The starting design was a 94-residue helical minibinder, modelled against a bacterial DUF4340 domain-containing protein (possibly a single domain of it). All structures were computed, and the binding changes reflect how each predicted interface scored, with nothing measured.

Target sequence: MDPVKVVVHYLNGKILKGFTQDFSPNKDRFHLYSAAKPSEDSIEVILNELKALFFVHDFVGNRMYKERKKYMEGEKPQGRKIEVTFADGEMMVGSTLGYDPKRLGFFIFPTDPKGNNMRVFAVNSAVKKTRYL

Starting design: DEDINIDLDDRERMFALAERVFRGFPNLRMIILEVLDFYYNSIDEYGANEVYRDTIRFLRWVLREYPDEMNPRVRRFVELLLRAFEEAYRRRNQ

Here is the predicted structure of the unmutated complex.
């Protein structure tokens, strides 16, 4: 079973990298492991303490590849284009199935499908503003 | 070999079914759980036709972009779920 690589961004600025097997968008917590196998120490991560989770292909990324952050003219992504402003002022553009403030968060799919980020789970309690584009 | 029975009116069953079917496929599991969570939280508060169109378009995208991450049972679930949304959308617009 292949664990999922994730970079966890806390509201307080803390960043943790690790593996998870039990994250669900409808659950308020999951466990983060430092190794690909859940063998020893895990950290329980509470979603409402987070800004976002980045699901990544590689923790280092591809330094030779410049990830595109804007849609090209005429490009039609597989969801609604959305601009998200986090409470810390960071802005992110991507596509989403949909934003609903009653949910714990929502997935944002990057504008560049070939980049290192497979998807981002934006935590609603850390989102200041959304704007469909 | 268990038959996949999609019943969109049974939220708890649908989440349990997705958890079971996608065991061993964690990325697709998270994606399908996202679709279900969006549907059940949005269908009564947003334009229902828009929610159906969005979920249908998204599931079609999943089938195109994740073929290597699917075994036959996982693919059948996604196809049946897509058909269930398409039928619900069609019935609503009769």
């Amino acid at each position: 079973m292949d664990p999922v690589k994730v970079v966890v961004h806390y509201l307080n600025g803390k960043i943790l990298k690790g593996f998870t097997q039990d994250f669900s968008p409808n659950k308020d917590r999951f466990h983060l492991y430092s190794a690909a196998k859940p063998s020893e120490d895990s950290i329980e991560v509470i979603l409402n303490e987070l800004k976002a989770l980045f699901f990544v292909h590689d923790f280092v990324g591809n330094r030779m590849y410049k990830e595109r952050k804007k849609y090209m003219e005429g490009e039609k992504p597989q969801g609604r284009k959305i601009e998200v402003t986090f409470a810390d002022g960071e802005m992110m553009v991507g596509s989403t199935l949909g934003y609903d403030p009653k949910r714990l968060g929502f997935f944002i799919f990057p504008t560049d499908p070939k980049g290192n980020n497979m998807r981002v789970f934006a935590v609603n309690s850390a989102v200041k503003k959304t704007r469909y584009l | 070999d268990e038959d996949i029975n999609i019943d969109l009116d049974d939220r708890e069953r649908m989440f349990a079914l997705a958890e079971r079917v996608f065991r061993g496929f964690p990325n697709l599991r998270m994606i399908i759980l996202e679709v279900l969570d969006f549907y059940y939280n949005s269908i009564d508060e947003y334009g229902a036709n828009e929610v159906y169109r969005d979920t249908i378009r998204f599931l079609r995208w999943v089938l195109r972009e994740y073929p290597d991450e699917m075994n036959p049972r996982v693919r059948r679930f996604v196809e049946l779920l897509l058909r269930a949304f398409e039928e619900a959308y069609r019935r609503r617009n009769q």

The binder's second helix supplied most of the interface. Near its beginning, Met30 lay against the target's Val4, Phe23, Phe55 and Phe107. Further along, Glu34 and Asp37 formed salt bridges with target Arg103, Val35 and Phe38 covered target Leu97, and Ser42 reached target Asp100. From the third helix, Asp54 paired with target Arg80, while Phe58 and Trp61 rested on target Phe109. Each mutant was made from the running best and compared with it.

The first mutant, F38M, replaced a second-helix ring that lay over Leu97 and Gly98 in a target loop. The substitution was predicted to weaken binding greatly, and the mutant could not be placed reliably on the target. Methionine is hydrophobic but flexible, and it probably could not reproduce the broad, flat cover that phenylalanine gave the backbone around a glycine.

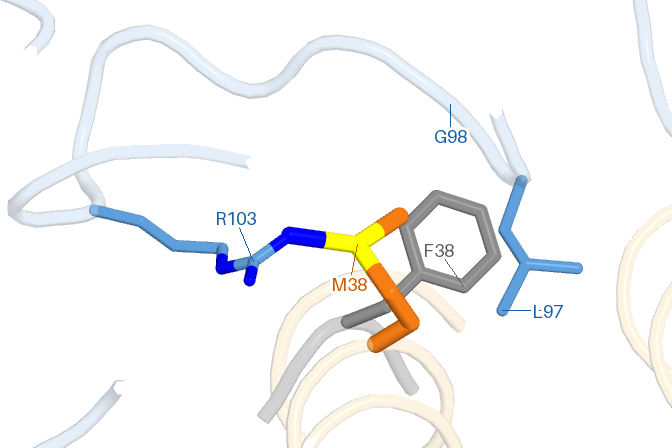
F38M beside target Leu97, Gly98 and Arg103, with the old side chain gray, the new one orange and the target's residues blue. The close-ups each come from a single predicted structure, whose polar contacts are dashed; the text follows the consensus of the predictions, so the two can differ.

E34R altered the glutamate that, besides pairing with target Arg103, lay against target Phe107 and hydrogen-bonded to its backbone. This mutant was far inferior by the score and had no dependable binding pose. Reversing the charge would set one arginine against another and remove a hydrogen-bond acceptor, either of which could have destabilized the contact.

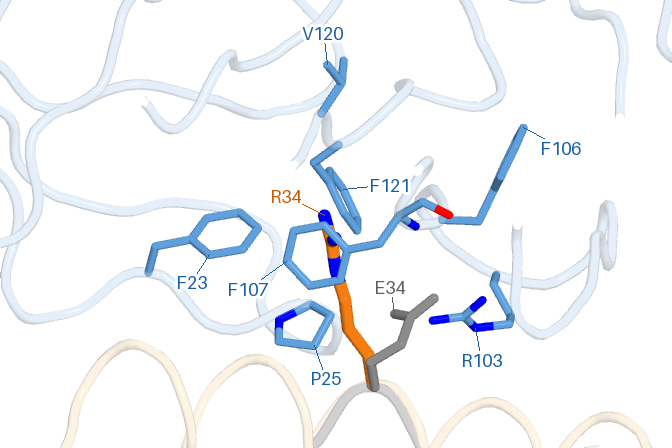
E34R, laid onto the earlier design's pose, with target residues including Arg103, Phe106 and Phe107.

E34Q exchanged the same partner of Arg103 and Phe107 for a neutral amide of nearly identical shape. Affinity was expected to fall sharply, and the model again settled on no clear pose. Glutamine can still form hydrogen bonds, so the result pointed to the negative charge itself as the important feature.

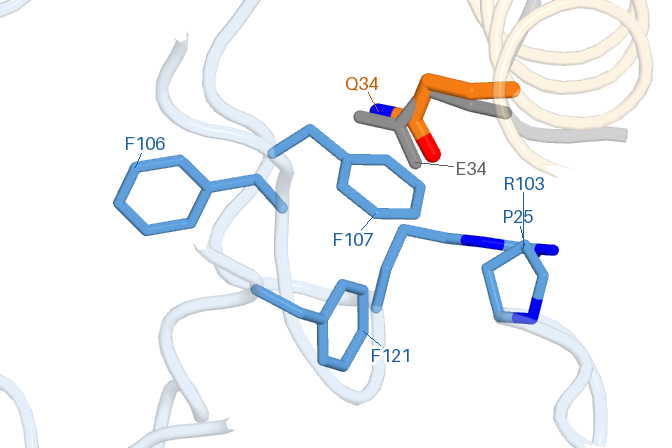
E34Q near target Pro25, Arg103, Phe106, Phe107 and Phe121.

S42G removed the side chain of the serine that hydrogen-bonded to target Asp100, late in the second helix. The mutant was expected to be a much weaker binder, and its position on the target was uncertain. The lost hydroxyl was one likely cause, although glycine also tends to loosen helices.

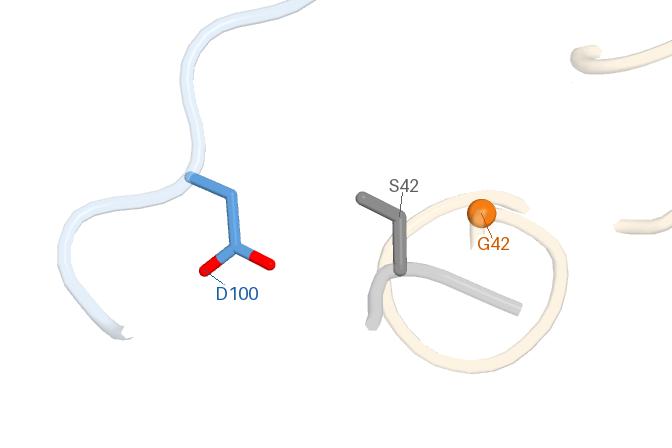
S42G and target Asp100.

In the third helix, W61N replaced a tryptophan that rested on the target's Gln78 and Phe109. This was predicted to boost binding, and the mutant became the running best. Asn61 kept the contact with Gln78 but did not reach Phe109. Elsewhere, binder Asp37 gained a contact with target Asn26, and binder Arg29 lost its hydrogen bond to target Ser24. A compact polar residue may have suited the Gln78 loop better than a bulky indole.

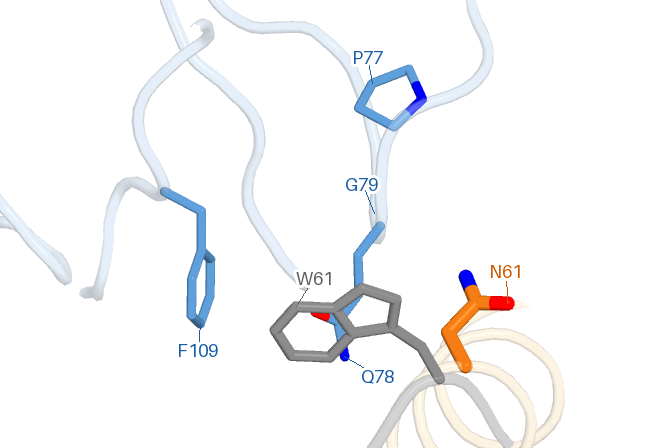
W61N with target Pro77, Gln78, Gly79 and Phe109.

T55L changed a third-helix threonine that only grazed target Leu97. The substitution was expected to enhance affinity and was carried forward alongside W61N. Leu55 now packed against Leu97, joining the binder's Val35, Phe38 and Phe58. The longer nonpolar side chain probably helped bury that leucine, and it is also better suited to a helix than threonine.

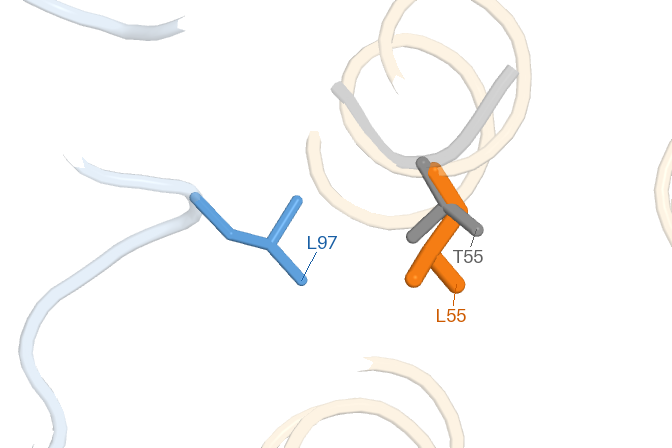
T55L and target Leu97.

L33V shortened the second-helix leucine that leaned on target Pro25. The mutant scored as markedly inferior to the running best and yielded no trustworthy pose. Valine may have been too short to reach the proline ring, and its branching next to the backbone is less favorable in a helix.

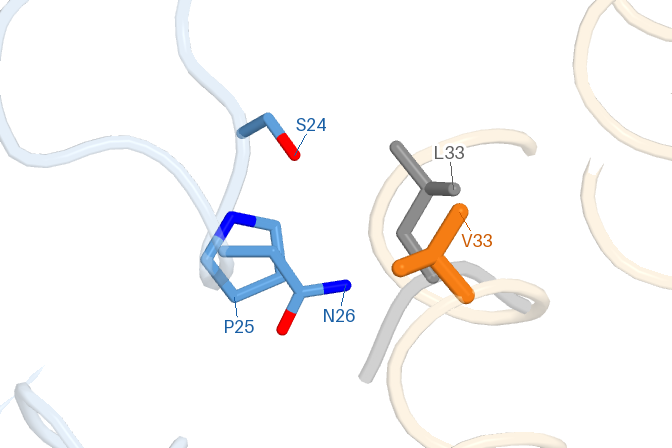
L33V next to target Ser24, Pro25 and Asn26.

M30E put an acid in place of the methionine nestled among the target's Val4, Phe23, Phe55 and Phe107. Binding was predicted to diminish severely, with no well-defined complex. A carboxylate in this hydrophobic pocket would have to shed its water, a cost that the surrounding rings were unlikely to repay.

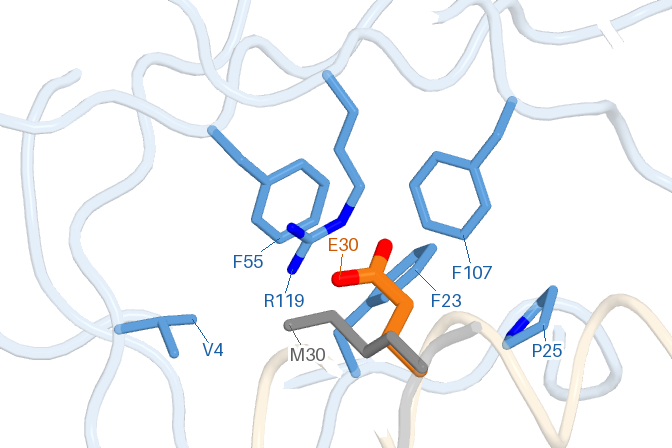
M30E, laid onto the earlier design's pose, among target Val4, Phe23, Pro25, Phe55, Phe107 and Arg119.

N61W restored the original tryptophan in place of the asparagine touching target Gln78, this time with Leu55 present. The result was expected to be a far weaker binder, and it could not be positioned with confidence. This agreed with the earlier preference for asparagine. The contacts did not explain why tryptophan, which the starting design had accommodated, fared so poorly here.

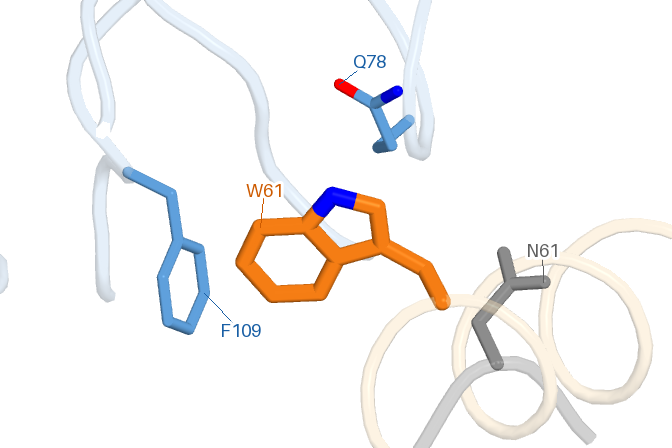
N61W with target Gln78 and Phe109.

E34Y introduced an aromatic ring at the glutamate that engaged target Arg103 and Phe107. It was predicted to weaken binding substantially. Tyr34 touched the target's Pro25, Leu97, Phe106 and Phe107 and hydrogen-bonded to Thr96 and the Gly98 backbone, but the salt bridge was gone. Binder Arg29 also lost its bond to the target's Phe23 backbone, and binder Met30 and Asp37 parted from target Phe107 and Asn26, respectively. The added packing apparently could not make up for the missing charge and the disturbed neighbors.

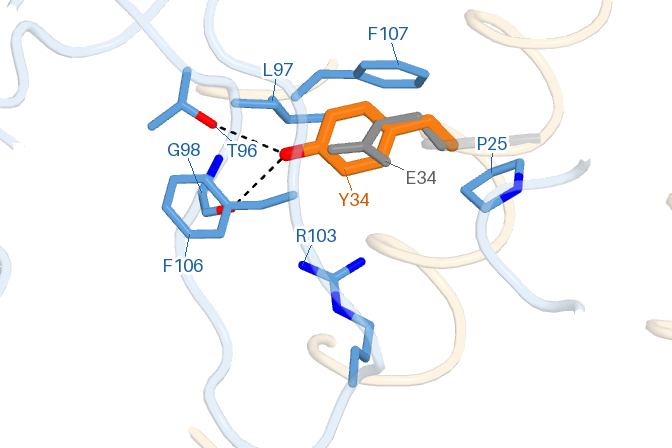
E34Y with target residues including Pro25, Thr96, Leu97, Gly98, Arg103 and Phe107.

The double mutant N41H+E45S changed the end of the second helix and the following loop. Asn41 had touched target Arg103 and made a backbone hydrogen bond to target Lys102, while Glu45 had formed a salt bridge with that lysine. The pair was superior by the score, and both substitutions entered the running best. His41 kept the backbone bond and lay against both Lys102 and Arg103, whereas Ser45 made no lasting contact. The histidine's wider packing may have helped, but neither substitution was tested alone.

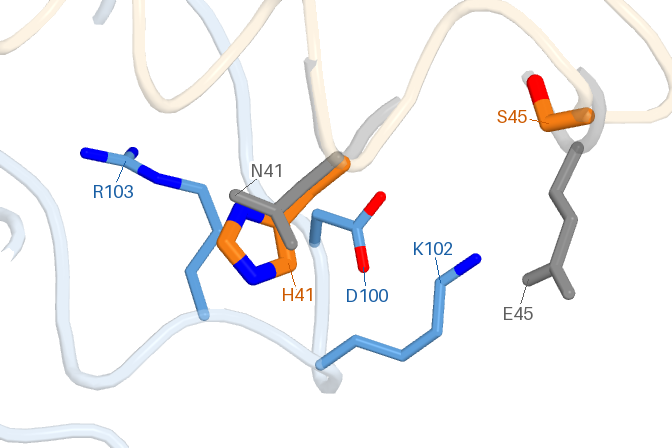
N41H+E45S near target Asp100, Lys102 and Arg103.

I31L swapped a second-helix isoleucine that just brushed target Phe109 for its isomer. Predicted binding was essentially unchanged, and Ile31 was retained. Leu31 packed against Phe109, but binder Val35 lost touch with target Leu97, so one hydrophobic contact seems to have been traded for another.

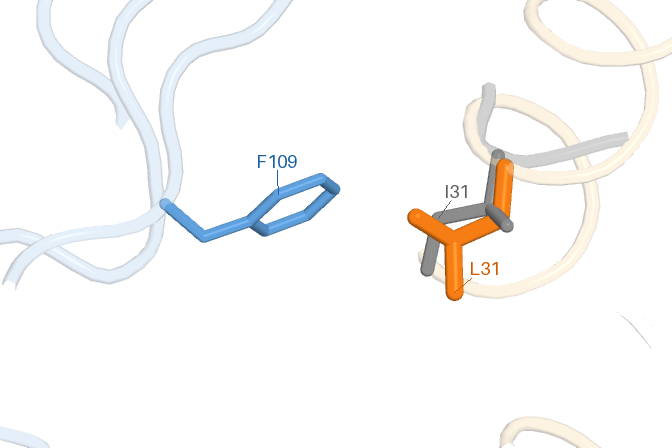
I31L and target Phe109.

N61L placed a nonpolar residue of similar size at the asparagine, which in the running best both touched target Gln78 and hydrogen-bonded to its backbone. This was expected to reduce affinity. The binder shifted, with Leu61 settling on the target's Glu75 and Pro77, and binder His41 lost its backbone bond to target Lys102. Leucine's side chain cannot hydrogen-bond, which suggested that polarity at this position helped hold the pose.

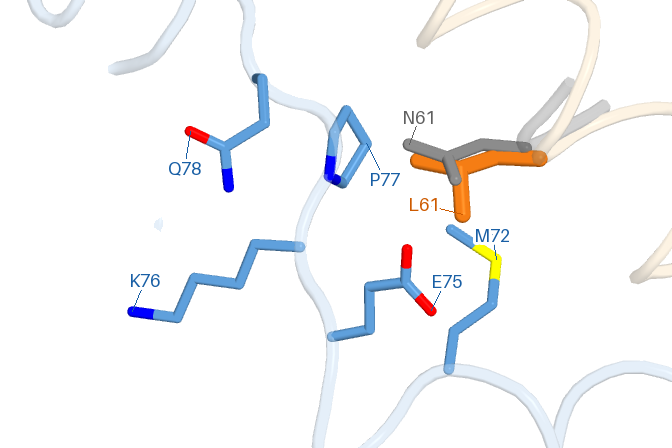
N61L, with the old binder laid onto the new pose, near target Met72, Glu75, Lys76, Pro77 and Gln78.

R29Y+F85I combined substitutions in the second and fourth helices. Arg29 had hydrogen-bonded to the backbone of target Phe23, while Phe85 had no regular contact with the target. The double mutant was predicted to be a much weaker binder. Tyr29 lay against target Met1 without the backbone bond, and Ile85 remained out of contact. Binder Met30 gained target Met1 but lost Phe107, and binder Asn27 touched target Met118. Disruption around Arg29 and Met30 was a plausible cause, but an effect of F85I on the binder's fold could not be excluded.

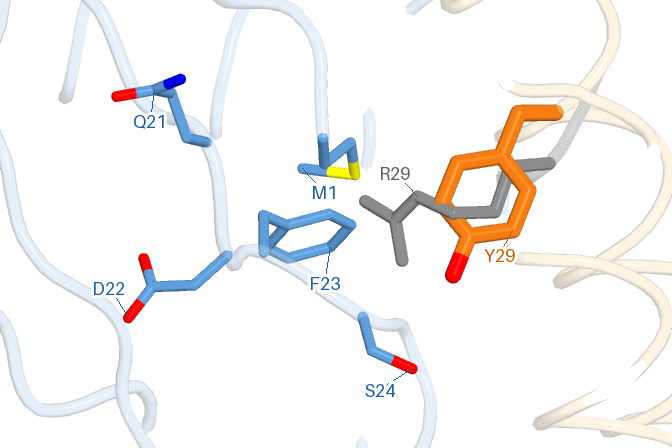
R29Y with target Met1, Gln21, Asp22, Phe23 and Ser24.

N61H offered a polar ring in place of the asparagine bonded to the target's Gln78 backbone. The mutant was comparable by the score, and Asn61 stayed. His61 both touched Gln78 and hydrogen-bonded to it, consistent with a site that accepts polar residues of modest size.

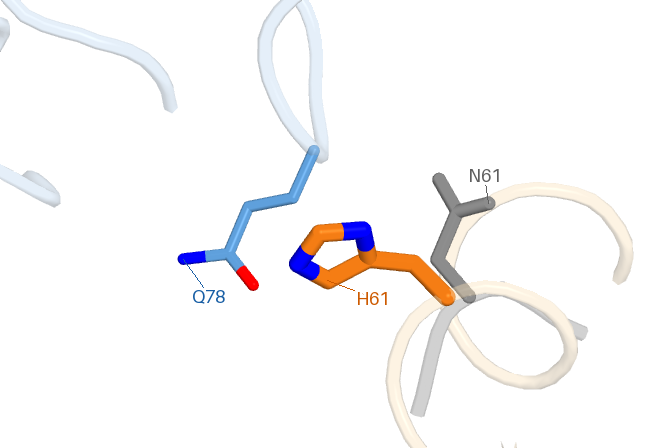
N61H and target Gln78.

S42Y replaced the serine bonded to target Asp100 with a much larger hydroxyl-bearing residue. A steep drop in affinity was predicted, and no credible pose emerged. The ring probably crowded the target loop and carried its hydroxyl too far out. Together with S42G, this suggested a need for a short hydrogen-bond donor.

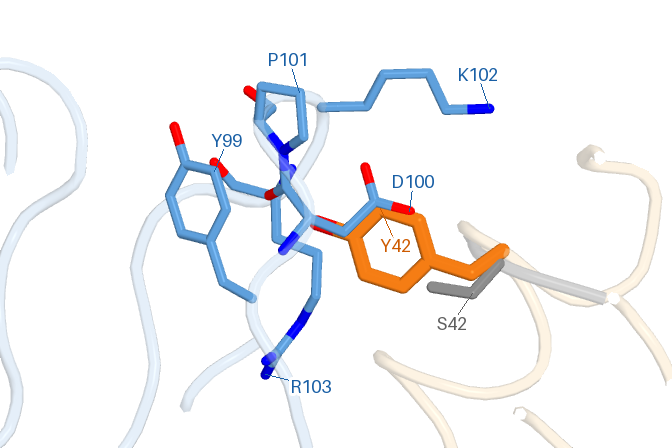
S42Y, laid onto the earlier design's pose, beside the target segment from Tyr99 to Arg103.

M30E was then tested on the current running best, where Met30 touched target Arg119 as well as Val4, Phe23, Phe55 and Phe107. Once more it was predicted to diminish binding drastically and left the pose unresolved. The nearby arginine apparently did not offset the cost of burying an acid among hydrophobic residues.

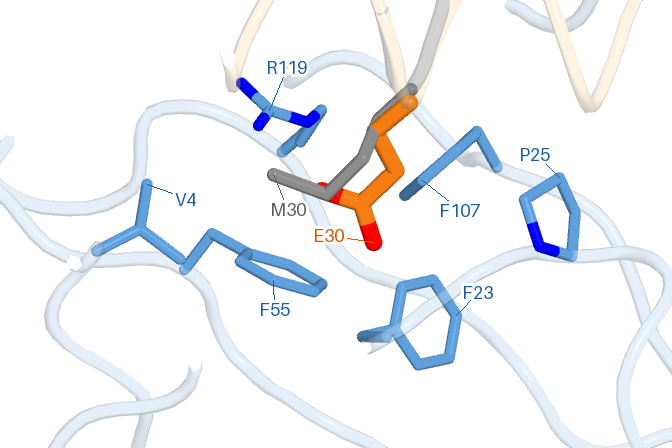
M30E, laid onto the earlier design's pose, with target residues including Phe23, Phe55, Phe107 and Arg119.

H41N+S45R reverted the histidine that lay against target Lys102 and Arg103, and put an arginine at the loop serine, which had no stable contact. The combination was far inferior by the score. Asn41 touched only Arg103, without the backbone bond to Lys102. Arg45 formed a salt bridge with target Asp100 but also pressed against the positively charged Lys102. Because earlier designs had tolerated Asn41, repulsion from that lysine was a reasonable suspect, although the two substitutions were not separated.

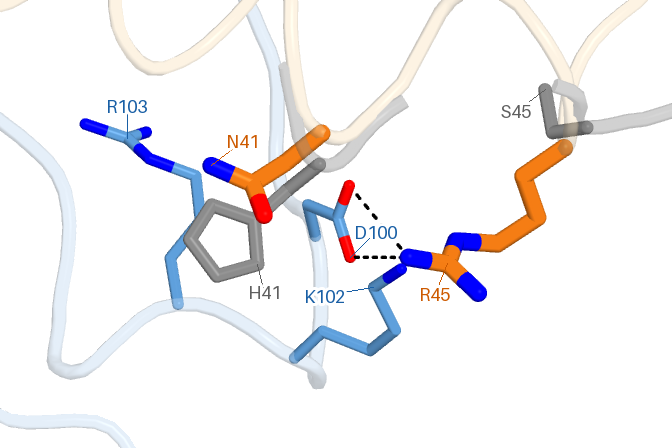
H41N+S45R near target Asp100, Lys102 and Arg103.

The best design overall carried N41H+E45S+T55L+W61N. It was far superior to the starting design by the score, and its interface was modelled with confidence.

Final design: DEDINIDLDDRERMFALAERVFRGFPNLRMIILEVLDFYYHSIDSYGANEVYRDLIRFLRNVLREYPDEMNPRVRRFVELLLRAFEEAYRRRNQ

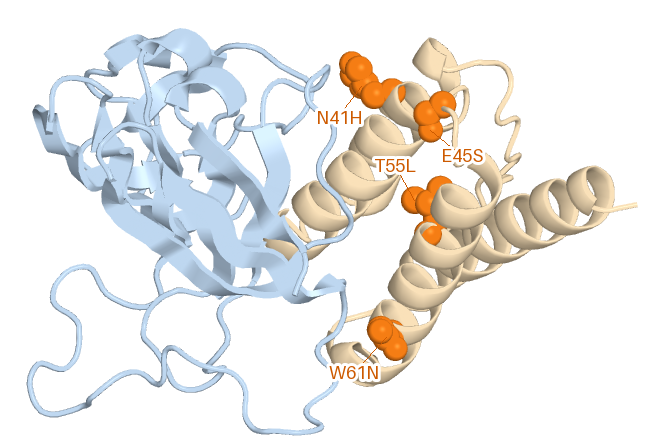
The whole final complex, with the target pale blue, the binder pale orange and the side chains that differ from the start as orange spheres.

For this target, the predictions favored a helix combining hydrophobic anchors with precisely placed polar groups. The anchors were the binder's Met30 in the pocket of target Val4, Phe23, Phe55 and Phe107, Leu33 on target Pro25, and the aromatic Phe38 over target Leu97 and Gly98, supported by Leu55 from the next helix. The polar preferences were an acid at binder position 34 for target Arg103, a small hydroxyl at 42 for target Asp100, and asparagine or histidine at 61 for target Gln78. His41 and Ser45 were favored as a pair, and Arg29 was present in every running best. The binder's Asp37 also paired with target Arg103, and Glu50 and Asp54 with target Arg80, but these were never varied. The predictions argued against an acid at 30, loss of the charge at 34, valine at 33, methionine at 38, glycine or a bulky ring at 42, tryptophan or leucine at 61 and, more tentatively, a positive charge beside target Lys102.